# Mutations at the interface of a nanobody and an HMA domain

The starting design is a 117-residue nanobody with no reliably defined position on its target, an HMA domain-containing protein. All structures described here are computed models of the two proteins together, and every outcome is a prediction drawn from them rather than a measurement.

Target sequence: MALFGSKKAITLSVEGMTCEHCEMKVRNALSGVNGVKKVVKVDRGGGVAVVSTNAKSEVTADALVQAVSDAGYTAKA

Starting nanobody: EVQLVESGGGLVQPGRSLTLSCAASGSISGDYLVGWYRQAPGKQRELVAAIVFDEKFYADSVKGRFTISRDNAKNSIYLQMNSLRPEDTALYYCAREELGTSSKEYWGQGTQVTVSS

Backbone model:
Amino acid sequence: MALFGSKKAITLSVEGMTCEHCEMKVRNALSGVNGVKKVVKVDRGGGVAVVSTNAKSEVTADALVQAVSDAGYTAKA
Amino acid sequence: EVQLVESGGGLVQPGRSLTLSCAASGSISGDYLVGWYRQAPGKQRELVAAIVFDEKFYADSVKGRFTISRDNAKNSIYLQMNSLRPEDTALYYCAREELGTSSKEYWGQGTQVTVSS
């Protein structure tokens, strides 16, 4: 681990993204979660999303999964 | 400018293994997503495996069979592919994407993996 405060990334499996609009909806949902620094990747082909968080972030995988679920897609960490 | 060169593709029988290599002309450590994508004919390109900071992740379709690794001294990224299946047939690309505010990304030319009897 780094000697300073560590940067974190959270990876989710995401099902049901069948089109470009689906990726955008998932991206928007994830970006709206407090503590998310950047939605690094939403890849419907691989069914995966990657989010970076601030070093002091309280954001959890559960919060991200819930945000994706609220947008209409199934996610798990 | 960073150049990425993939190698190690080929024709193999189902159940066999291959190791893909990606040599980078610049750093692959730091604030980057480095990873492997694949694109099969008639399908969209998909992320297969990646390293973000010190964490690895895999698409569900390859978990338990593929392993990504990074050798910072050689500026290289590897994909060990075990238990290959015909559906793994694709052109495999290595890529580096910056995690900061920049949207720069660099891609290799791809290496073909064909899994067939």

Residues are numbered sequentially along each chain, not by an antibody scheme. Each mutant is compared with the reference, the best design up to that point.

## D31G + E55Y + L99F

With one mutation in each binding loop (CDR1, CDR2 and CDR3, respectively), D31G + E55Y + L99F ranks worse than the start. It removes two negative charges and adds two aromatic rings, but neither design docks reliably, so contacts cannot explain the difference.

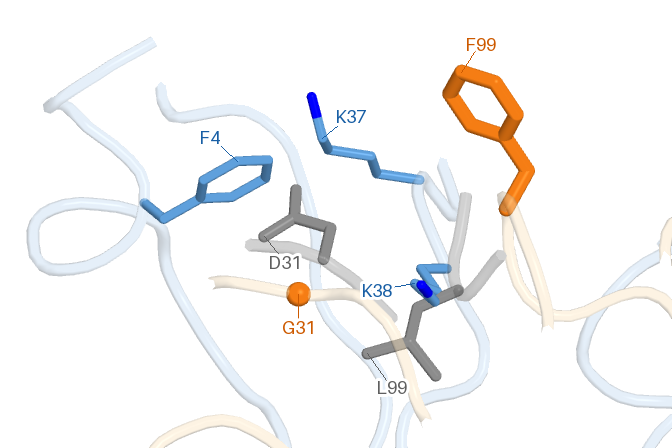
L99F and D31G near target Phe4, Lys37 and Lys38, with the old binder laid onto the new pose; old side chains are gray, new ones orange and target residues blue. These views use one predicted model apiece and draw its polar contacts as dashes; some don't hold up in repeat predictions, and the text doesn't count them.

## E55N

E55N in CDR2 is predicted to be tolerated, ranking about level with the start. The shorter, neutral Asn55 only grazes target Ala9, and the starting design remains the reference.

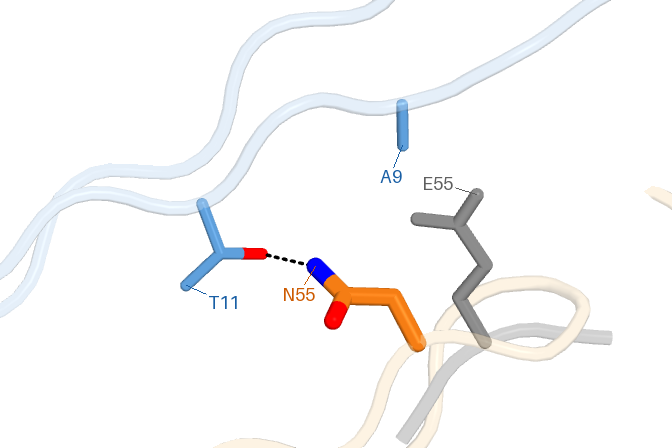
E55N beside target Ala9 and Thr11.

## E98D + L99I + T101G

The CDR3 mutant E98D + L99I + T101G ranks better and becomes the reference. Where the loop had no defined placement, Ile99 now rests against target Val40, while Asp98 and Gly101 brush target Lys38. A branched hydrocarbon is a plausible partner for valine, although the gain cannot be assigned to any one mutation.

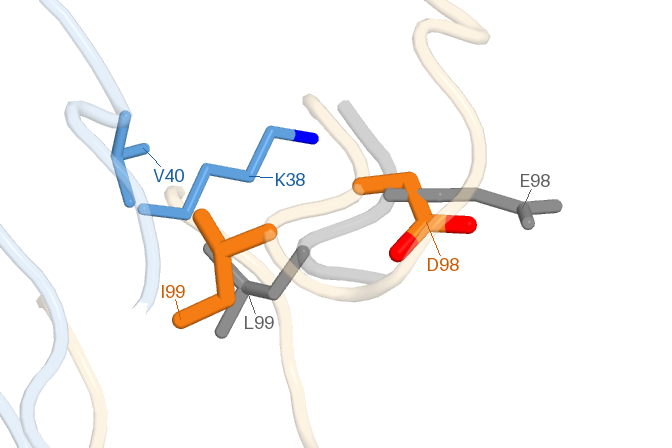
L99I and E98D with target Lys38 and Val40.

## F57L

F57L in CDR2 is predicted to bind far more tightly and is carried forward. Phe57 lies against target Thr11 and Val48, whereas Leu57 keeps only Thr11. Elsewhere, binder Leu33 gains packing on target Lys41, and binder Ala59 on target Gly46. The smaller side chain may let the rest of the nanobody settle against the target's strands.

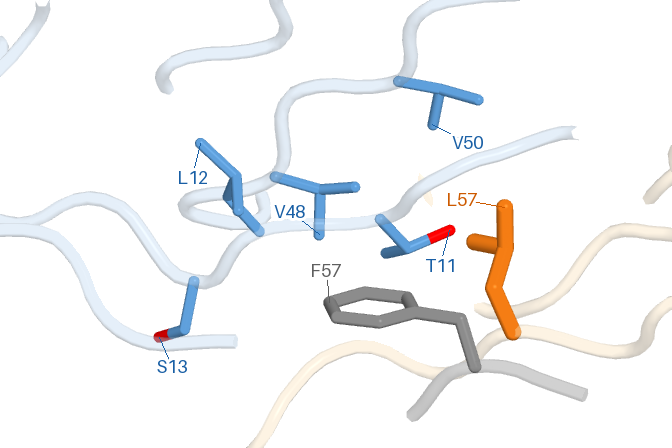
F57L among target Thr11, Ser13, Val48 and Val50.

## L33D + F53Q + E55V

L33D + F53Q + E55V ranks far worse. In the reference, CDR1 Leu33 meets target Lys41; in CDR2, Phe53 nestles among target Lys7, Lys8, Ala9 and Ser52, and Glu55 touches Ala9. The mutant has no dependable placement, perhaps because two hydrophobic contact residues become polar at once.

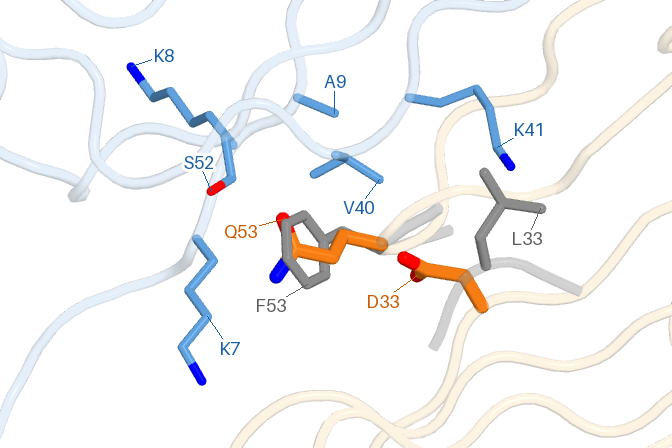
F53Q and L33D laid onto the earlier pose, near target Lys7, Lys8, Ala9, Lys41 and Ser52.

## F53Q

On its own, F53Q is predicted to be severely damaging. Gln53 retains target Lys8 and hydrogen-bonds to the Ala9 backbone, but gives up the ring's other packing. Binder Leu33 shifts from target Lys41 to Val50, and the hydrogen bonds from binder Asp60 to target Ser13 and from the binder's Ile99 backbone to target Lys38 disappear. New packing of binder Tyr37 on Lys41 and a hydrogen bond from binder Glu55 to target Thr11 do not compensate. The ring appears to help position the whole interface.

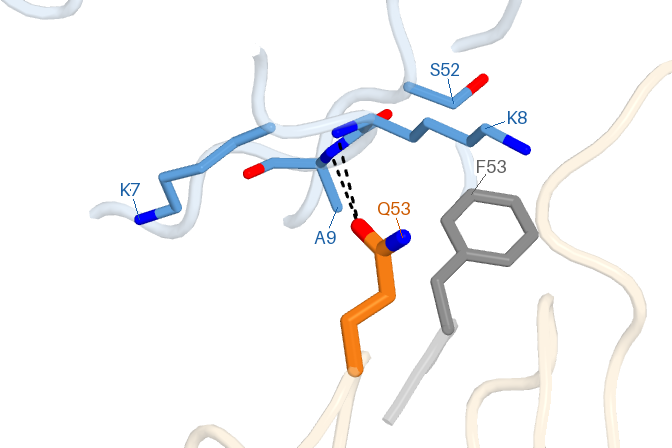
F53Q with target Lys7, Lys8, Ala9 and Ser52.

## G100P

Predicted binding is far weaker with G100P in CDR3. Gly100 hardly reaches target Lys38, yet the proline mutant loses its defined pose. Proline restricts the backbone and may forbid a loop shape that glycine allows.

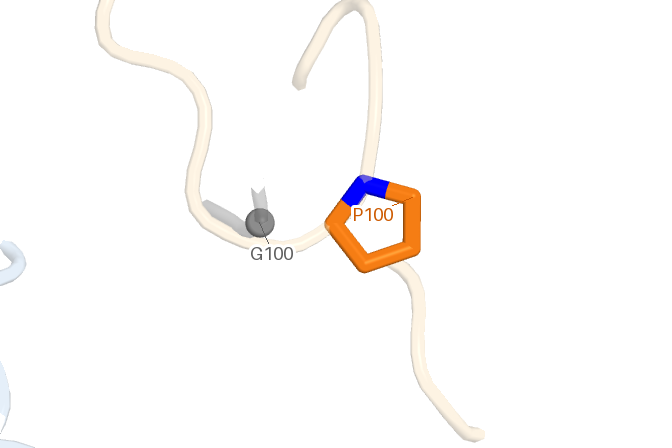
G100P laid onto the earlier pose, with no target residue close enough to draw.

## L33Y + V52F

L33Y + V52F, spanning CDR1 and CDR2, ranks far below the reference. Binder Leu33 and Val52 sit against target Lys41 and Ala9, respectively, and with aromatic replacements no reliable complex emerges. One or both rings may be too bulky for the space.

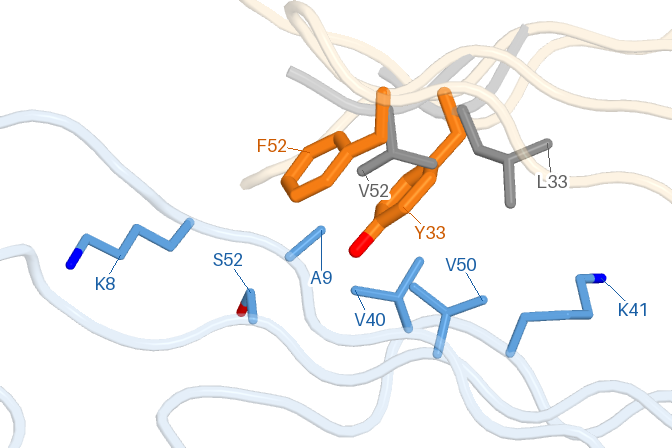
L33Y and V52F laid onto the earlier pose, near target Ala9, Val40, Lys41 and Val50.

## I99Y

I99Y in CDR3 is predicted to be highly damaging. Ile99 combines packing on target Val40 with a backbone hydrogen bond to target Lys38, whereas the tyrosine mutant cannot be placed with confidence. A long, polar-tipped ring probably suits this spot less well than a compact hydrocarbon.

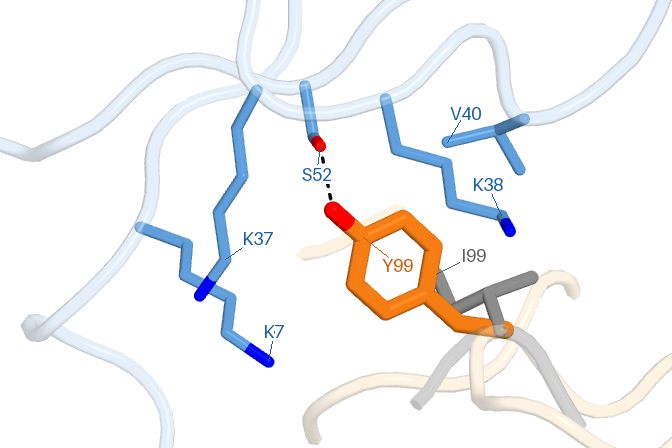
I99Y near target Lys7, Lys37, Lys38, Val40 and Ser52.

## I99V

I99V ranks far worse, despite removing just one carbon. Val99 still touches target Val40, but its backbone bonds to target Ser52 instead of Lys38. Binder Phe53 loses target Ser52, binder Asp60 loses target Ser13, and binder Leu33 moves from target Lys41 to Val50. Binder Tyr37 and Leu57 pick up target Lys41 and Val48. The changes suggest that isoleucine's exact shape helps set the alignment of the two proteins.

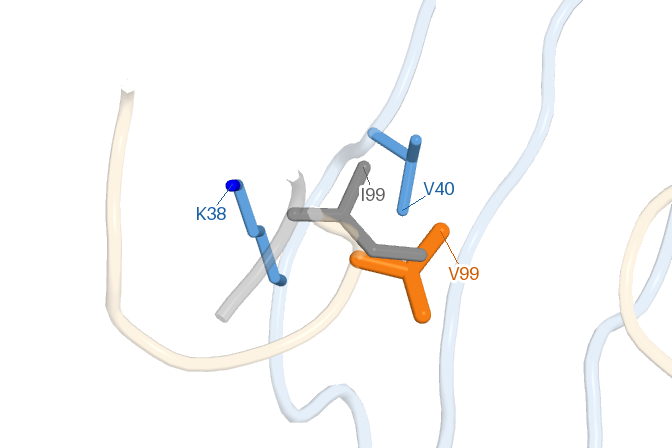
I99V beside target Lys38 and Val40.

## K56T + L57V

The CDR2 pair K56T + L57V is predicted to be advantageous and gives the new reference. Lys56 has no persistent target contact, while Thr56 skims target Thr11. Position 57 trades packing on Thr11 for target Val50, and framework Gln44 stops packing on target Arg44. The more hydrophobic pairing of two valines may account for the gain, but neither mutation is tested alone.

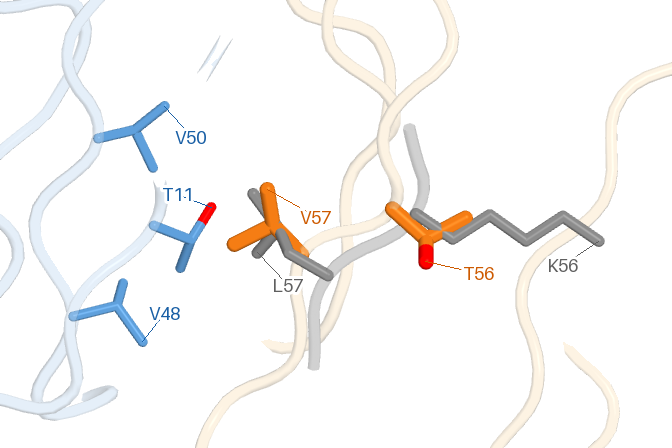
L57V and K56T with target Thr11, Val48 and Val50.

## D31Y + F53Y

D31Y + F53Y is predicted to bind much more weakly. In the reference, CDR1 Asp31 packs against target Lys7 and forms a salt bridge with it, while binder Phe53 contacts target Lys7, Lys8 and Ser52. The mutant has no settled pose, which could reflect the lost charge, the added bulk or both.

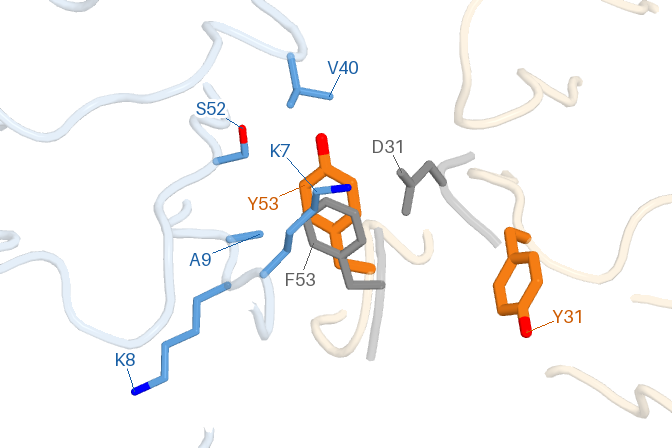
F53Y and D31Y laid onto the earlier pose, near target Lys7, Lys8, Ala9 and Ser52.

## Y58A + A59I + E97G

A far worse ranking follows Y58A + A59I + E97G. In the reference's CDR2, Tyr58 grazes target Val48 and Ala59 lies against target Gly46; in CDR3, Glu97 forms a salt bridge with target Lys41. Docking becomes uncertain in the mutant, plausibly through crowding at Gly46 or loss of the charge pair.

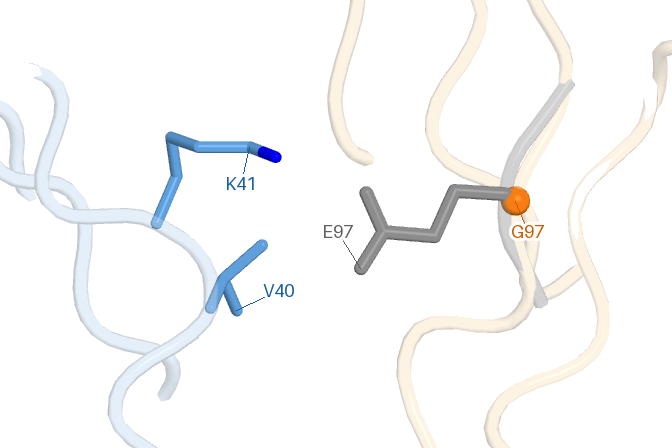
E97G laid onto the earlier pose, beside target Val40 and Lys41.

## Y58W + A59G + D98R

Y58W + A59G + D98R is predicted to be strongly damaging. Trp58, like tyrosine, scarcely meets target Val48, and Gly59 reduces the packing on target Gly46 to a light touch. Arg98 makes a backbone hydrogen bond to target Lys38, which Asp98 only brushes, but binder Asp31 loses its packing on target Lys7. The missing methyl group or a positive charge near the target's lysines may outweigh the new bond.

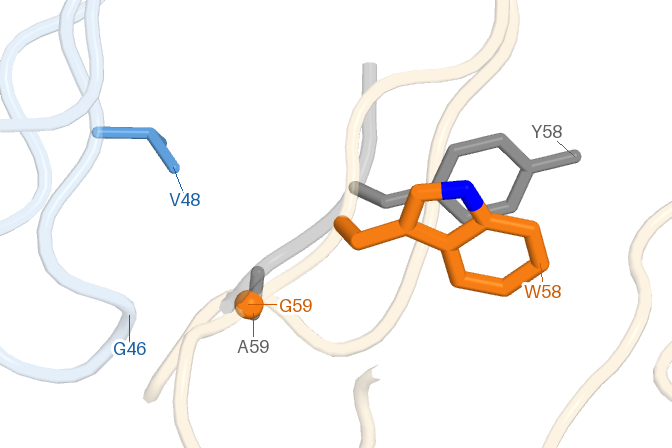
A59G and Y58W with target Gly46 and Val48.

## V52G + F53Y + I99M

The mutant V52G + F53Y + I99M ranks far worse. It removes the side chain that meets target Ala9, adds a hydroxyl to the ring beside target Lys7 and Lys8, and replaces the partner of target Val40 with a flexible chain. No trustworthy pose remains, and the effects cannot be separated.

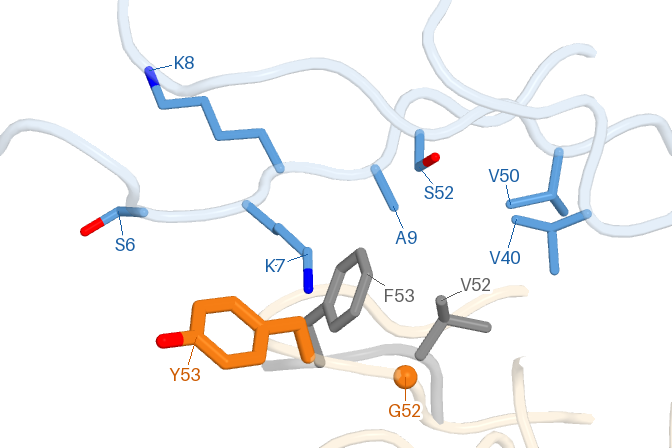
F53Y and V52G laid onto the earlier pose, near target Lys7, Lys8, Ala9, Val50 and Ser52.

## T56Q + E97A

With T56Q + E97A, binding is expected to be far weaker. Neither new side chain holds a lasting contact, so the light touch on target Thr11 and the salt bridge to target Lys41 both vanish. Binder Tyr37 also replaces Leu33 in packing on Lys41. The salt bridge seems the more consequential loss, although it is not tested in isolation.

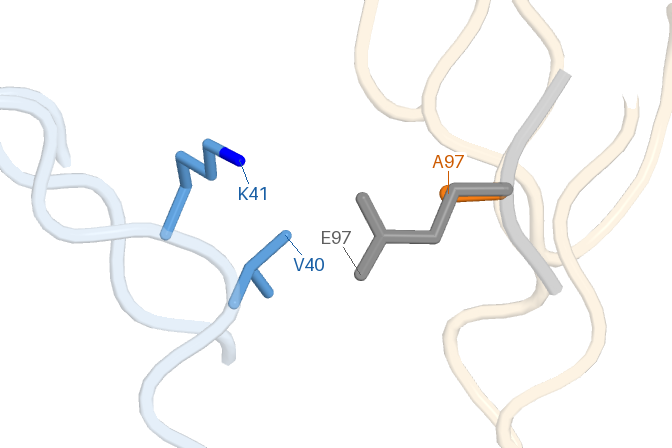
E97A beside target Val40 and Lys41.

## D31P + V57Y + I99L

D31P + V57Y + I99L ranks far below the reference. The mutations remove the salt bridge to target Lys7, put a large ring where valine meets target Val50, and alter the branching against target Val40. Any of these could contribute to the mutant's lack of a reliable pose.

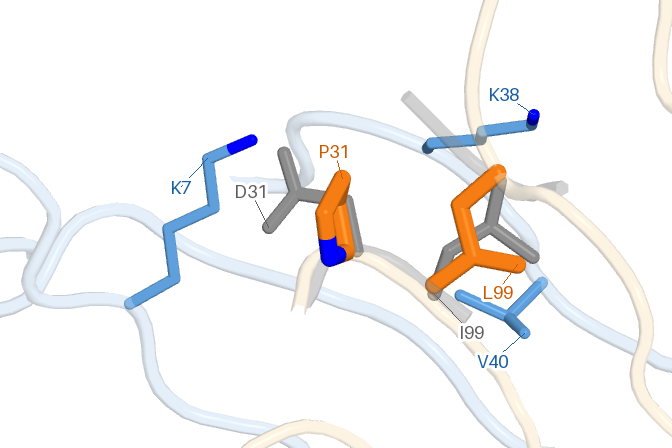
I99L and D31P near target Lys7, Lys38 and Val40.

## I99Y on the K56T + L57V background

Made in the current reference, I99Y is again predicted to bind far more weakly. This time Tyr99 keeps the backbone bond to target Lys38 and packs on both Lys38 and Val40. Binder Val57 gains target Thr11 and Val48, while binder Phe53 loses target Ser52. These contacts do not readily explain so large a drop.

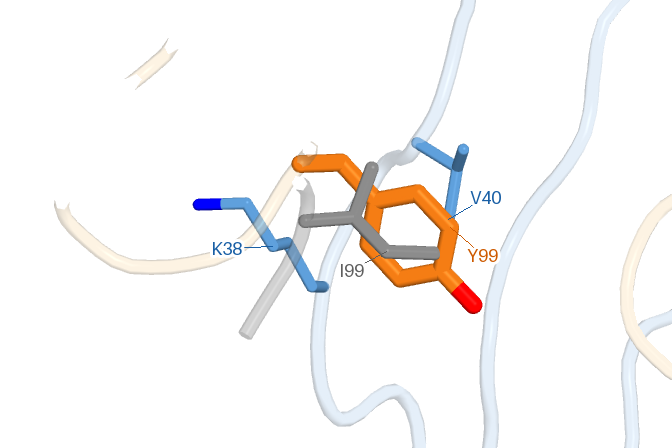
I99Y with target Lys38 and Val40.

## F53N

F53N is predicted to be very damaging. Like glutamine, Asn53 keeps target Lys8 and bonds to the Ala9 backbone but abandons Lys7 and Ser52. Binder Glu55 and Val57 lose target Ala9 and Val50, and binder Leu33 slides from target Lys41 to Val50. Framework Tyr37 and Leu47 gain packing on target Lys41 and Val48. An amide again seems a poor substitute for the ring's broad nonpolar face.

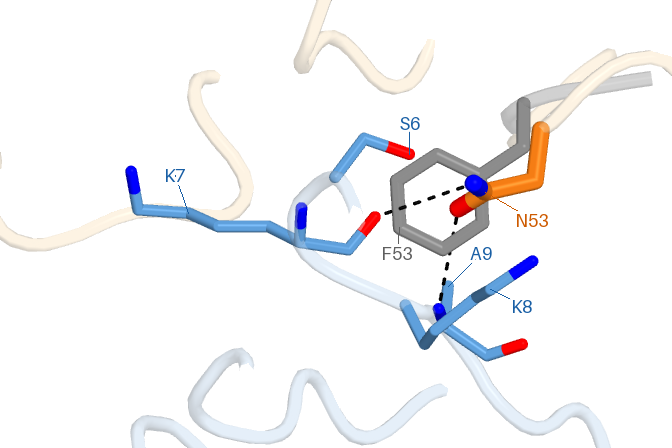
F53N near target Ser6, Lys7, Lys8 and Ala9, with the old binder laid onto the new pose.

## The final design and what the target favors

The best design carries K56T + F57V + E98D + L99I + T101G, with position 57 reaching valine by way of leucine. It ranks far better than the start and has a confidently predicted interface.

Final nanobody: EVQLVESGGGLVQPGRSLTLSCAASGSISGDYLVGWYRQAPGKQRELVAAIVFDETVYADSVKGRFTISRDNAKNSIYLQMNSLRPEDTALYYCAREDIGGSSKEYWGQGTQVTVSS

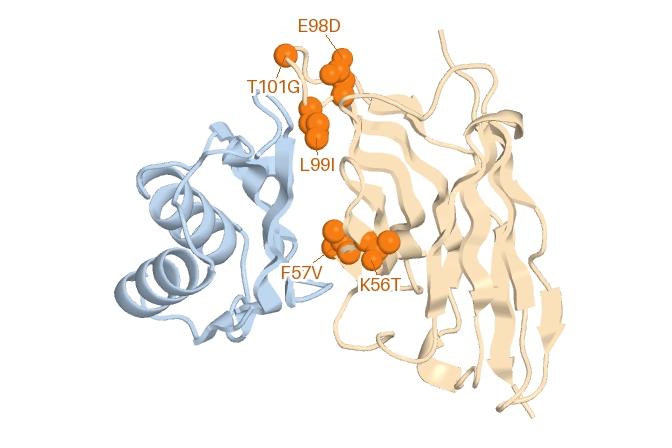
The final complex, with the target pale blue, the binder pale orange and side chains that differ from the start as orange spheres.

The modeled site is mostly a face of strands, where lysines accompany small hydrophobic residues. The predictions most clearly favor binder Phe53 against target Lys7, Lys8 and Ser52, and binder Ile99 against target Val40, with its backbone bonded to Lys38. They also prefer a modest aliphatic side chain at binder position 57, and glycine over proline at 100.

Evidence from combined mutations is less direct, but supports acidic binder residues at 31 and 97, opposite target Lys7 and Lys41. It likewise supports keeping the nonpolar Leu33, Val52 and Ala59 against target Lys41, Ala9 and Gly46. The framework adds contacts that no mutation tests: Tyr37, Gln44, Asp60 and the Leu47 backbone hydrogen-bond to target Lys41, Arg44, Ser13 and Asp43, respectively, and Glu46 rests on target Gly45.

The predictions disfavor amides at binder position 53, valine or tyrosine at 99, aromatic bulk at 57, and combinations that remove either salt bridge. Overall they favor side chains sized to fit this face, even over alternatives that offer a new hydrogen bond or extra packing.